User: The target is the cell wall-active antibiotics response LiaF-like C-terminal domain-containing protein from Mucilaginibacter.

Target sequence: MLKRKAMNYESTVIPNEEDMVFLNSVFSNIEKTILSKDFKGGHITNVFGNTELDFTNADLQGHAVLDLSLAFGAISITVPCDWRVETDLSQVLASVDDYRNDIYKSRNSDKLLVIKGNSVCSNVEIQHNC

Starting minibinder: NNSEEAAEELELDQYGLTKREKREIGNQIISIFESIIAYLKKYAPDDPIALEIVSALYLAIDIIRKAIANQ

In silico complex, binder last:
Amino acid sequence: MLKRKAMNYESTVIPNEEDMVFLNSVFSNIEKTILSKDFKGGHITNVFGNTELDFTNADLQGHAVLDLSLAFGAISITVPCDWRVETDLSQVLASVDDYRNDIYKSRNSDKLLVIKGNSVCSNVEIQHNC
Amino acid sequence: NNSEEAAEELELDQYGLTKREKREIGNQIISIFESIIAYLKKYAPDDPIALEIVSALYLAIDIIRKAIANQ
């Protein structure tokens, strides 16, 4: 059996771009709704702007990493009720505000969103519509 | 027609800024931050607050530079 035929079948496992998010906001505001049912993560840059990221109708399997690069900006991230969210941000003059109800923060769920990266003079807001 | 070509070069965002103008403003902000860093290193090199501000400005410069380059 030829390797070339096996490699052609492997090309179908390349992640769908709809399952990743890549945003670059410079002196602007971006609102993005994620509809992926297998969200795999992404990267968001926000410089002197605002980003609203809505996962209400999304889903993930296991965990996904969202990498943030924020400078003088703000991001609001809305997550489904059954997601855990962990933050591992390198913060300088920056804050993270988690407005989810405490009962959902302590839920034991297999669905994890990890928010990492760098935040300077910026705010990250986490919320849900539960 | 030259006006159509000029409009394409000056493509505007929702706030009336072109990518070139955003790059120019970003570079001016970086230059200001570099001047602030130089001042703090000269006049307050061992101040813990000044060191935190310098660290923040270096990180902001890196983020801004990459953001305007990747437009």
């Amino acid at each position: 059996m030829l390797k070339r035929k096996a490699m052609n079948y492997e090309s179908t496992v390349i992640p769908n771009e709809e399952d990743m998010v890549f945003l670059n906001s410079v002196f602007s505001n971006i609102e993005k709704t994620i509809l992926s049912k297998d969200f795999k993560g992404g990267h968001i840059t926000n410089v002197f702007g605002n980003t609203e990221l809505d996962f209400t109708n999304a889903d993930l399997q296991g965990h996904a990493v969202l990498d943030l690069s924020l400078a003088f900006g703000a991001i609001s991230i809305t997550v489904p009720c059954d997601w855990r969210v962990e933050t591992d941000l390198s913060q300088v003059l920056a804050s993270v505000d988690d407005y989810r109800n405490d009962i959902y923060k302590s839920r034991n769920s297999d669905k994890l969103l990890v928010i990492k990266g760098n935040s300077v003079c910026s705010n990250v807001e986490i919320q849900h519509n539960c | 027609n030259n006006s159509e070509e000029a409009a394409e070069e000056l493509e505007l965002d929702q706030y009336g800024l072109t990518k070139r103008e955003k790059r120019e403003i970003g570079n001016q902000i970086i230059s200001i931050f570099e001047s602030i860093i130089a001042y703090l290193k000269k006049y307050a090199p061992d101040d813990p607050i000044a060191l935190e501000i310098v660290s923040a400005l270096y990180l902001a410069i890196d983020i801004i530079r990459k953001a305007i380059a990747n437009q």

Reply: All structures and outcomes here are computed predictions, untested by experiment.

User: Would the Leu10Glu/Tyr15Asp/Gly26Leu mutant be a stronger or a weaker candidate?

Reply: Binder Leu10 makes no steady contact, loop residue Tyr15 meets target Ser28 and hydrogen-bonds to Asn29, and Gly26 in helix 2 grazes target Phe27. The mutant is predicted to be stronger and becomes the template for further substitutions. Asp15 loses the hydrogen bond, but Leu26 reaches target Val26, Phe27, Val47 and Phe48. Covering this hydrophobic patch probably helps, though no substitution is tested alone.

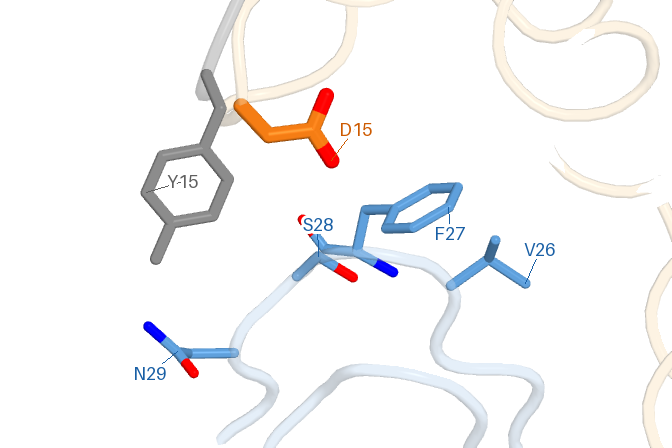
Tyr15Asp beside target Val26, Phe27, Ser28 and Asn29, with the old side chain gray, the new orange and the target blue. These views use one predicted model apiece and draw its polar contacts as dashes; the discussion ignores those that don't recur across predictions.

User: If we introduce Leu26Gly/Asn27Leu/Leu51Lys, should we expect improvement?

Reply: Of these binder residues, only Leu26 steadily touches the target. Expect a decline. Gly26 merely brushes target Phe27, so uncovering the patch is the likeliest cause.

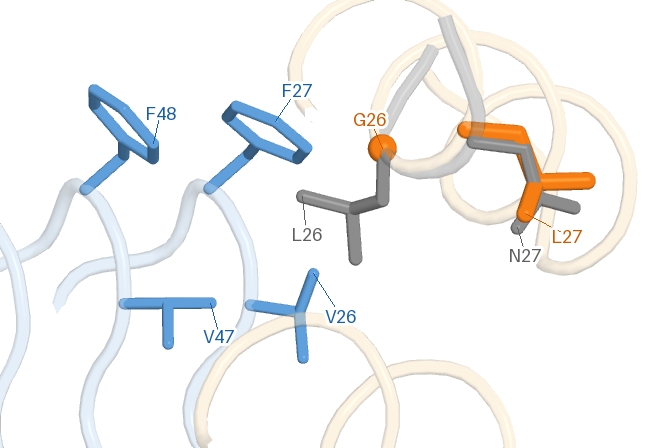
Leu26Gly/Asn27Leu near target Val26, Phe27, Val47 and Phe48.

User: Any binding penalty from Ala60Phe/Ile63Val/Ala67Gly in helix 3?

Reply: Ala60 skims target Phe72, Ile63 lies along target strand residues Ser69, Leu70 and Ala71, and Ala67 meets target Val47, its backbone hydrogen-bonding to Asn24. Yes, a penalty is predicted. Phe60 engages target Phe72, Val120 and Cys121, and Val63 holds the strand, but Gly67 loses Val47. Glycine may also loosen the helix.

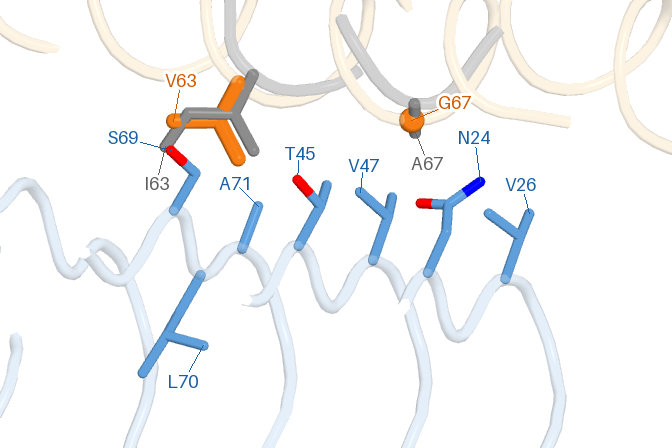
Ile63Val/Ala67Gly facing target Asn24, Val47 and Ser69 through Ala71.

User: Would Thr18Ser/Gln28Lys make a stronger or a weaker candidate?

Reply: Neither Thr18, in a binder loop, nor Gln28, in helix 2, has a steady target partner. Stronger, the prediction suggests, and this becomes the template. The new residues also lack partners. Binder Lys22 gains a hydrogen bond to target Ser28, but it does so in the weaker Leu26Gly-containing mutant too, leaving the reason unclear.

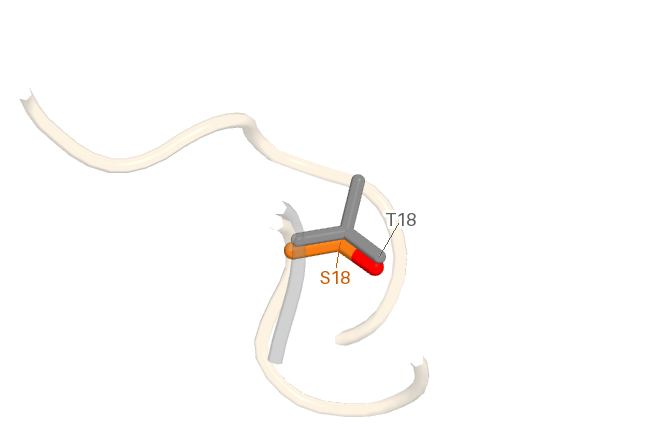
Thr18Ser, with no target residue close enough to show.

User: Should we expect Ile49Glu to improve the binder?

Reply: Ile49, in helix 3, has no lasting target contact. Yes, improvement is expected, and Glu49 joins the template. The contacts stay unchanged and offer no explanation; perhaps a charged side chain suits the surrounding water better.

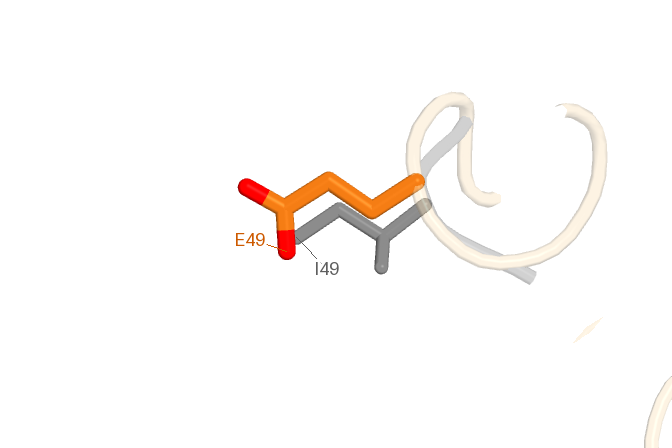
Ile49Glu, with no target residue in drawing range.

User: Any penalty from Gln71Arg?

Reply: Gln71, the binder's terminal residue, grazes target Asn24. Yes, a large predicted penalty. Arg71 also grazes it, but binder Ala67 loses target Asn24 and Val47, and Ile63 loses its contact with target Asn118. Arginine may unsettle how the end of helix 3 sits.

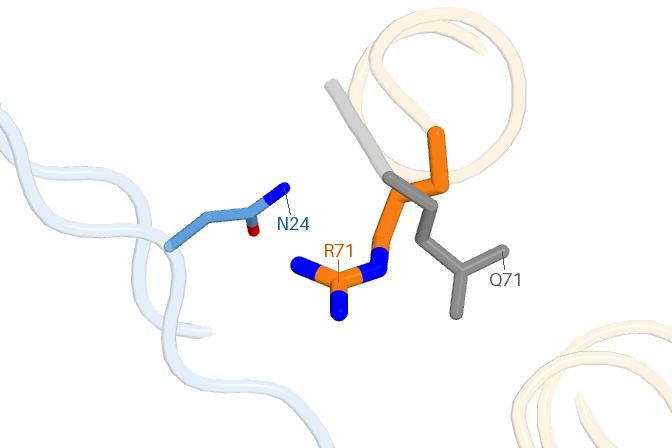
Gln71Arg beside target Asn24.

User: Would Phe33Tyr/Lys66Trp be stronger or weaker?

Reply: Phe33 in helix 2 rests on target Phe72, while Lys66 in helix 3 just reaches target Ser69. Weaker, by prediction. Tyr33 keeps its partner, Trp66 finds none, and binder Asn70 trades its hydrogen bond with target Thr45 for one with Asn24. That rearrangement or the added hydroxyl could be responsible.

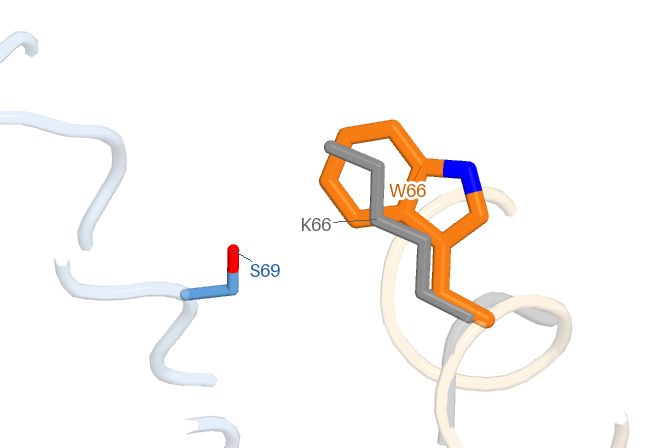
Lys66Trp near target Ser69.

User: If we introduce Lys22Arg/Ile63Leu/Ala67Ser, should the binder improve?

Reply: Lys22 in helix 2 lies against target Val26 and Phe27 and hydrogen-bonds to the Val26 backbone; Ile63 and Ala67 seat helix 3 on the target's strands. No, expect a steep decline. No reliable binding arrangement emerges, so contacts cannot identify the cause, though disturbing both helices at once is plausibly costly.

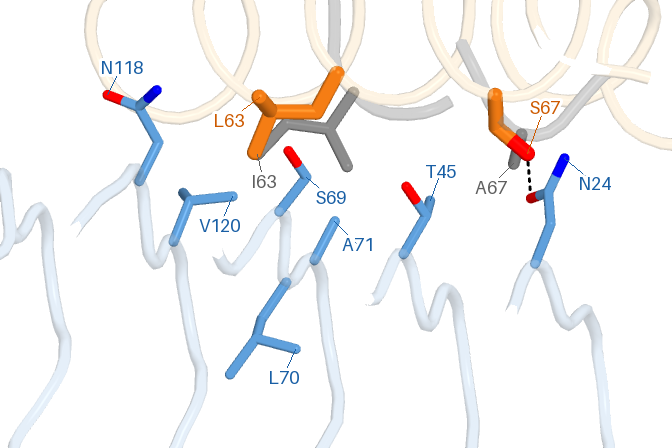
Ile63Leu/Ala67Ser with target Asn24, Thr45, Ser69 through Ala71, and Asn118.

User: Any binding penalty from Leu17Ile/Ile25Arg/Ile63Ala?

Reply: Binder Leu17 and Ile25 both press against target Phe27, and Ile63 covers target Ser69 through Ala71 and Asn118. Yes, a penalty is expected. Arg25 retains Phe27, but Ile17 and Ala63 make only glancing contacts. Thinner hydrophobic packing at both sites is a likely reason.

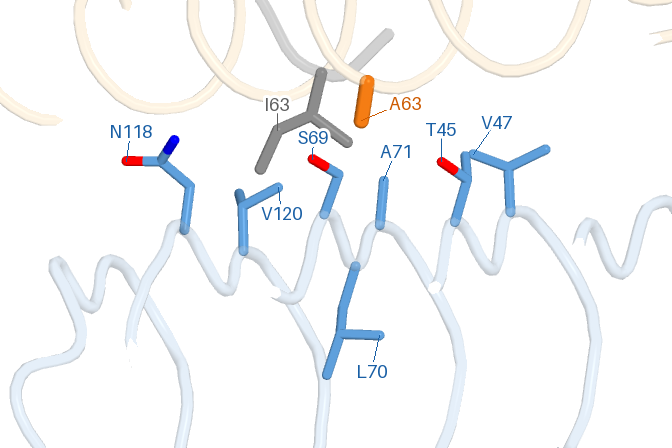
Ile63Ala amid target Thr45, Val47, Leu70 and Ala71.

User: Would Leu17Tyr be a stronger or a weaker candidate?

Reply: Leu17 reaches from its loop onto target Phe27. Weaker, it seems from the prediction. Tyr17 only skims that ring, and hydrogen bonds vanish from binder Gln14 to target Asn29 and from binder Asn70 to target Thr45. Leucine's shape apparently fits better, as isoleucine also makes poorer contact here.

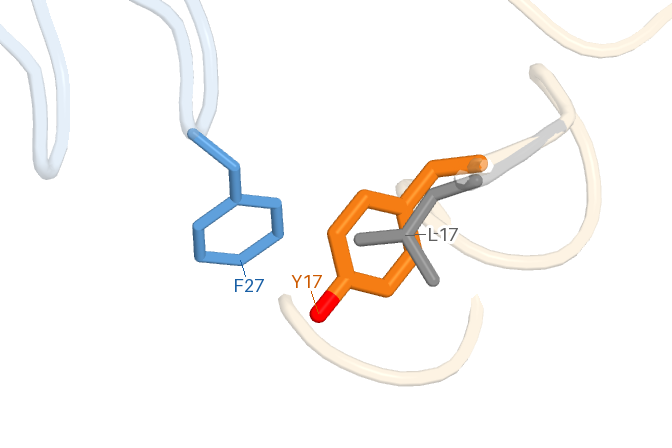
Leu17Tyr beside target Phe27.

User: Should we expect improvement from Leu26Tyr/Phe33Tyr/Ala60Met?

Reply: Leu26 covers the hydrophobic patch, Phe33 meets target Phe72, and Ala60 brushes target Ala71, Phe72 and Val120. No, expect a large decline. The binder cannot be placed with confidence. Three larger side chains may crowd the interface, but their separate effects are unknown.

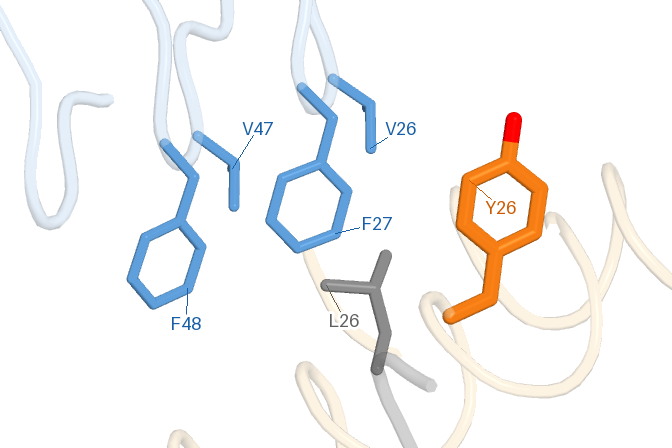
Leu26Tyr with target Val26, Phe27, Val47 and Phe48.

User: Any penalty from Ser55Ala/Ala56Met?

Reply: In helix 3, Ser55 grazes target Val92 and Ala56 sits against it. Yes, a predicted penalty. Ala55 has no steady contact, while Met56 spreads across target Val92, Leu93, Val120 and Cys121. These added contacts do not explain the decline; methionine might fit only with strain.

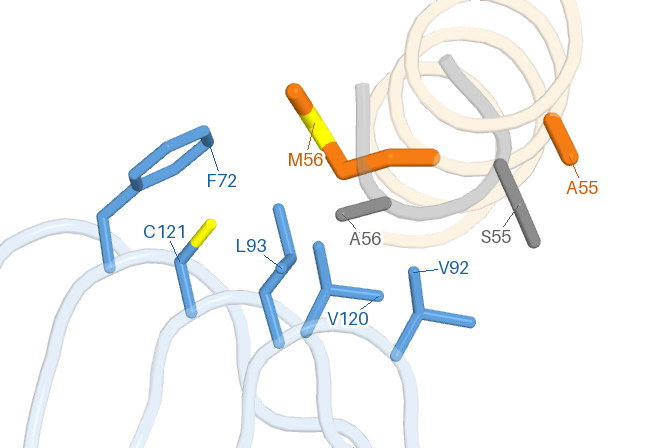
Ser55Ala/Ala56Met near target Val92, Leu93, Val120 and Cys121.

User: Would Ile29Phe be stronger or weaker?

Reply: Ile29 in helix 2 leans on target Phe48. Neither; the mutant is predicted to be about equivalent, so the template keeps isoleucine. Phe29 meets the same ring, suggesting that either hydrophobic shape serves.

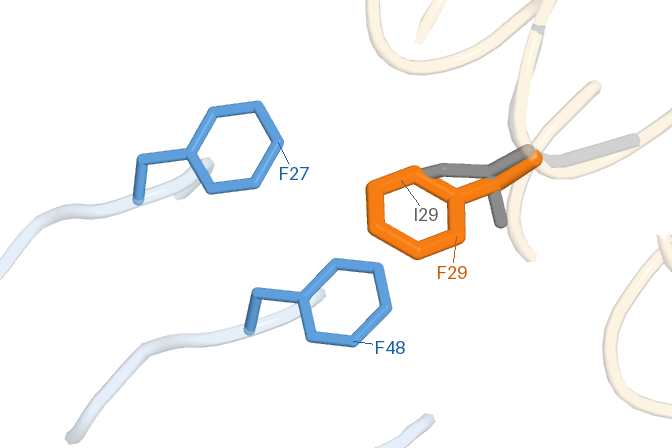
Ile29Phe near target Phe27 and Phe48, with the old binder laid onto the new pose.

User: If we introduce Ser55Asp/Ile63Met/Ile64Leu, should we expect improvement?

Reply: Ser55 brushes target Val92, Ile63 lies on the strand around target Leu70, and Ile64 lightly touches target Val47 and Phe48. No, expect a sharp decline. Asp55 has no steady partner, yet Met63 adds target Val120 and Leu64 sits more snugly. The contacts leave this loss unexplained.

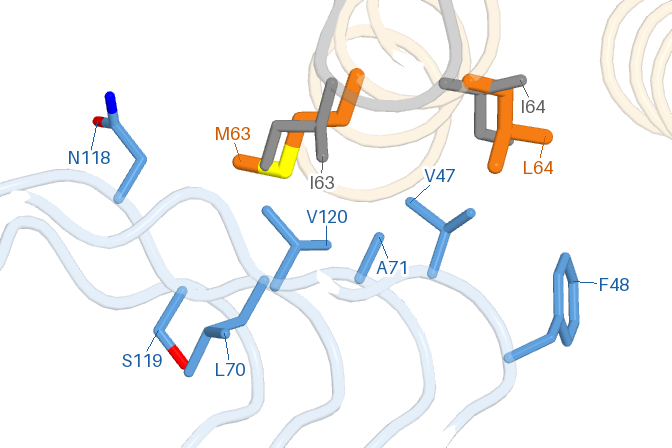
Ile63Met/Ile64Leu facing target Val47, Phe48, Leu70, Ala71 and Val120.

User: Any binding penalty from Ile63Phe alone?

Reply: Ile63 spans target Ser69, Leu70, Ala71 and Asn118. Yes, a severe predicted penalty, and the binder's placement becomes uncertain. A rigid ring is probably too bulky where the helix meets these strands. Since every mutant replacing Ile63 fares worse, even with smaller residues, shape may matter as well as size.

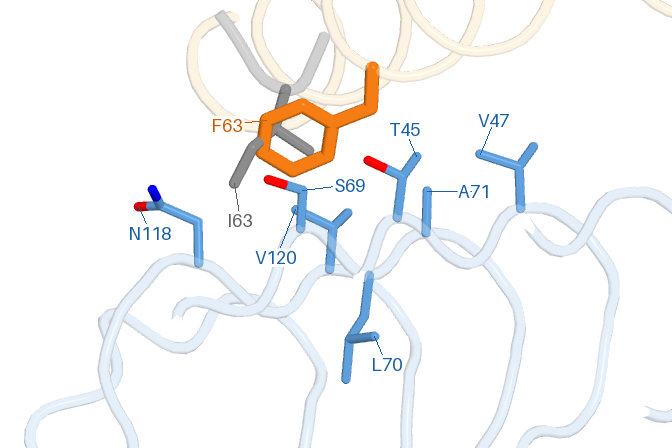
Ile63Phe with target Ser69, Leu70, Ala71 and Asn118.

User: Would Asp15Trp/Ala56Leu/Ile64Asn be stronger or weaker?

Reply: Asp15 skims target Val26 through Ser28, Ala56 meets target Val92, and Ile64 borders target Val47 and Phe48. Far weaker, by prediction, with no dependable pose. Crowding at binder position 56 or a polar asparagine beside the hydrophobic patch could contribute, as could the tryptophan.

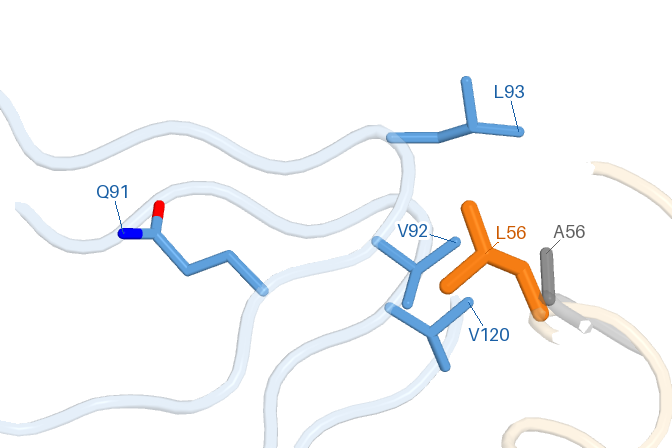
Ala56Leu laid onto the template's pose, near target Gln91, Val92, Leu93 and Val120.

User: Should Leu59Phe/Ile63Leu/Ala67Glu improve the binder?

Reply: Leu59 nestles against target Val92, Asn118 and Val120, with Ile63 on target Leu70 and its neighbors, and Ala67 on target Val47. No, expect a major decline. The modelled complex is too uncertain for reading contacts. Added bulk and charge may keep this helix face from settling.

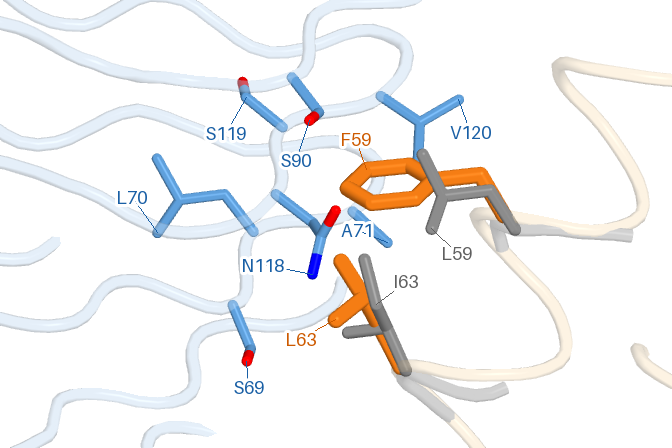
Leu59Phe/Ile63Leu laid onto the template's pose, near target Ser69 through Ala71 and Asn118 through Val120.

User: Any penalty from Ile25Lys/Ala56Lys?

Reply: Ile25 rests on target Phe27, and Ala56 on target Val92. Yes, a heavy penalty is predicted. Both lysines keep those partners, but binder Leu59 loses Val92. Holding charges against hydrophobic groups, partly away from water, is probably costly.

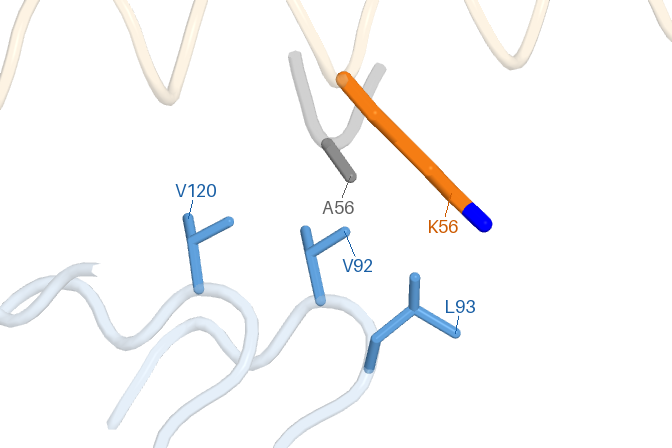
Ala56Lys near target Val92, Leu93 and Val120.

User: Which design comes out best overall?

Reply: The template carrying Leu10Glu/Tyr15Asp/Thr18Ser/Gly26Leu/Gln28Lys/Ile49Glu is predicted to be far better than the start, with a confidently modelled interface.

Its sequence: NNSEEAAEEEELDQDGLSKREKREILNKIISIFESIIAYLKKYAPDDPEALEIVSALYLAIDIIRKAIANQ

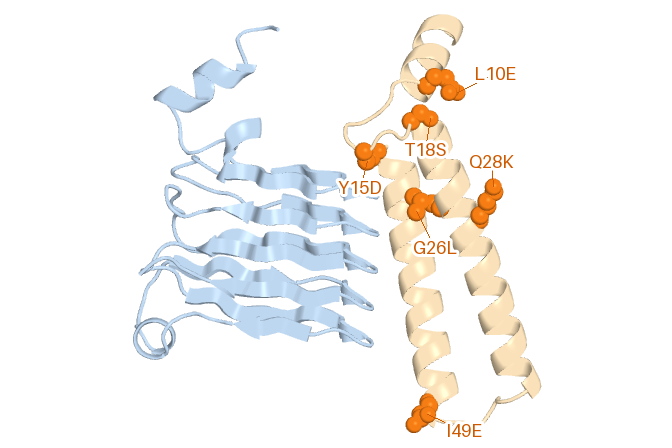
The whole complex, with the target pale blue, the binder pale orange and side chains that differ from the start as orange spheres.

User: What does this target want from a binder?

Reply: The predictions favor hydrophobic cover for target Val26, Phe27, Val47 and Phe48, supplied by binder Leu17, Ile25, Leu26 and either isoleucine or phenylalanine at 29, with binder Phe33 on target Phe72. Along helix 3, they favor Leu59 and especially Ile63, flanked by small alanines at 56, 60 and 67. Polar binder residues Gln14, Lys22 and Asn70 add hydrogen bonds to target Asn29, Val26 and Thr45, respectively. Away from the interface, glutamate is preferred to isoleucine at binder position 49.

Single substitutions argue against Tyr17, Phe63 and Arg71 in the binder. Combined ones suggest avoiding glycine at 26, charges at 25 and 56, and bulk replacing those alanines. More contacts alone do not ensure better predicted binding.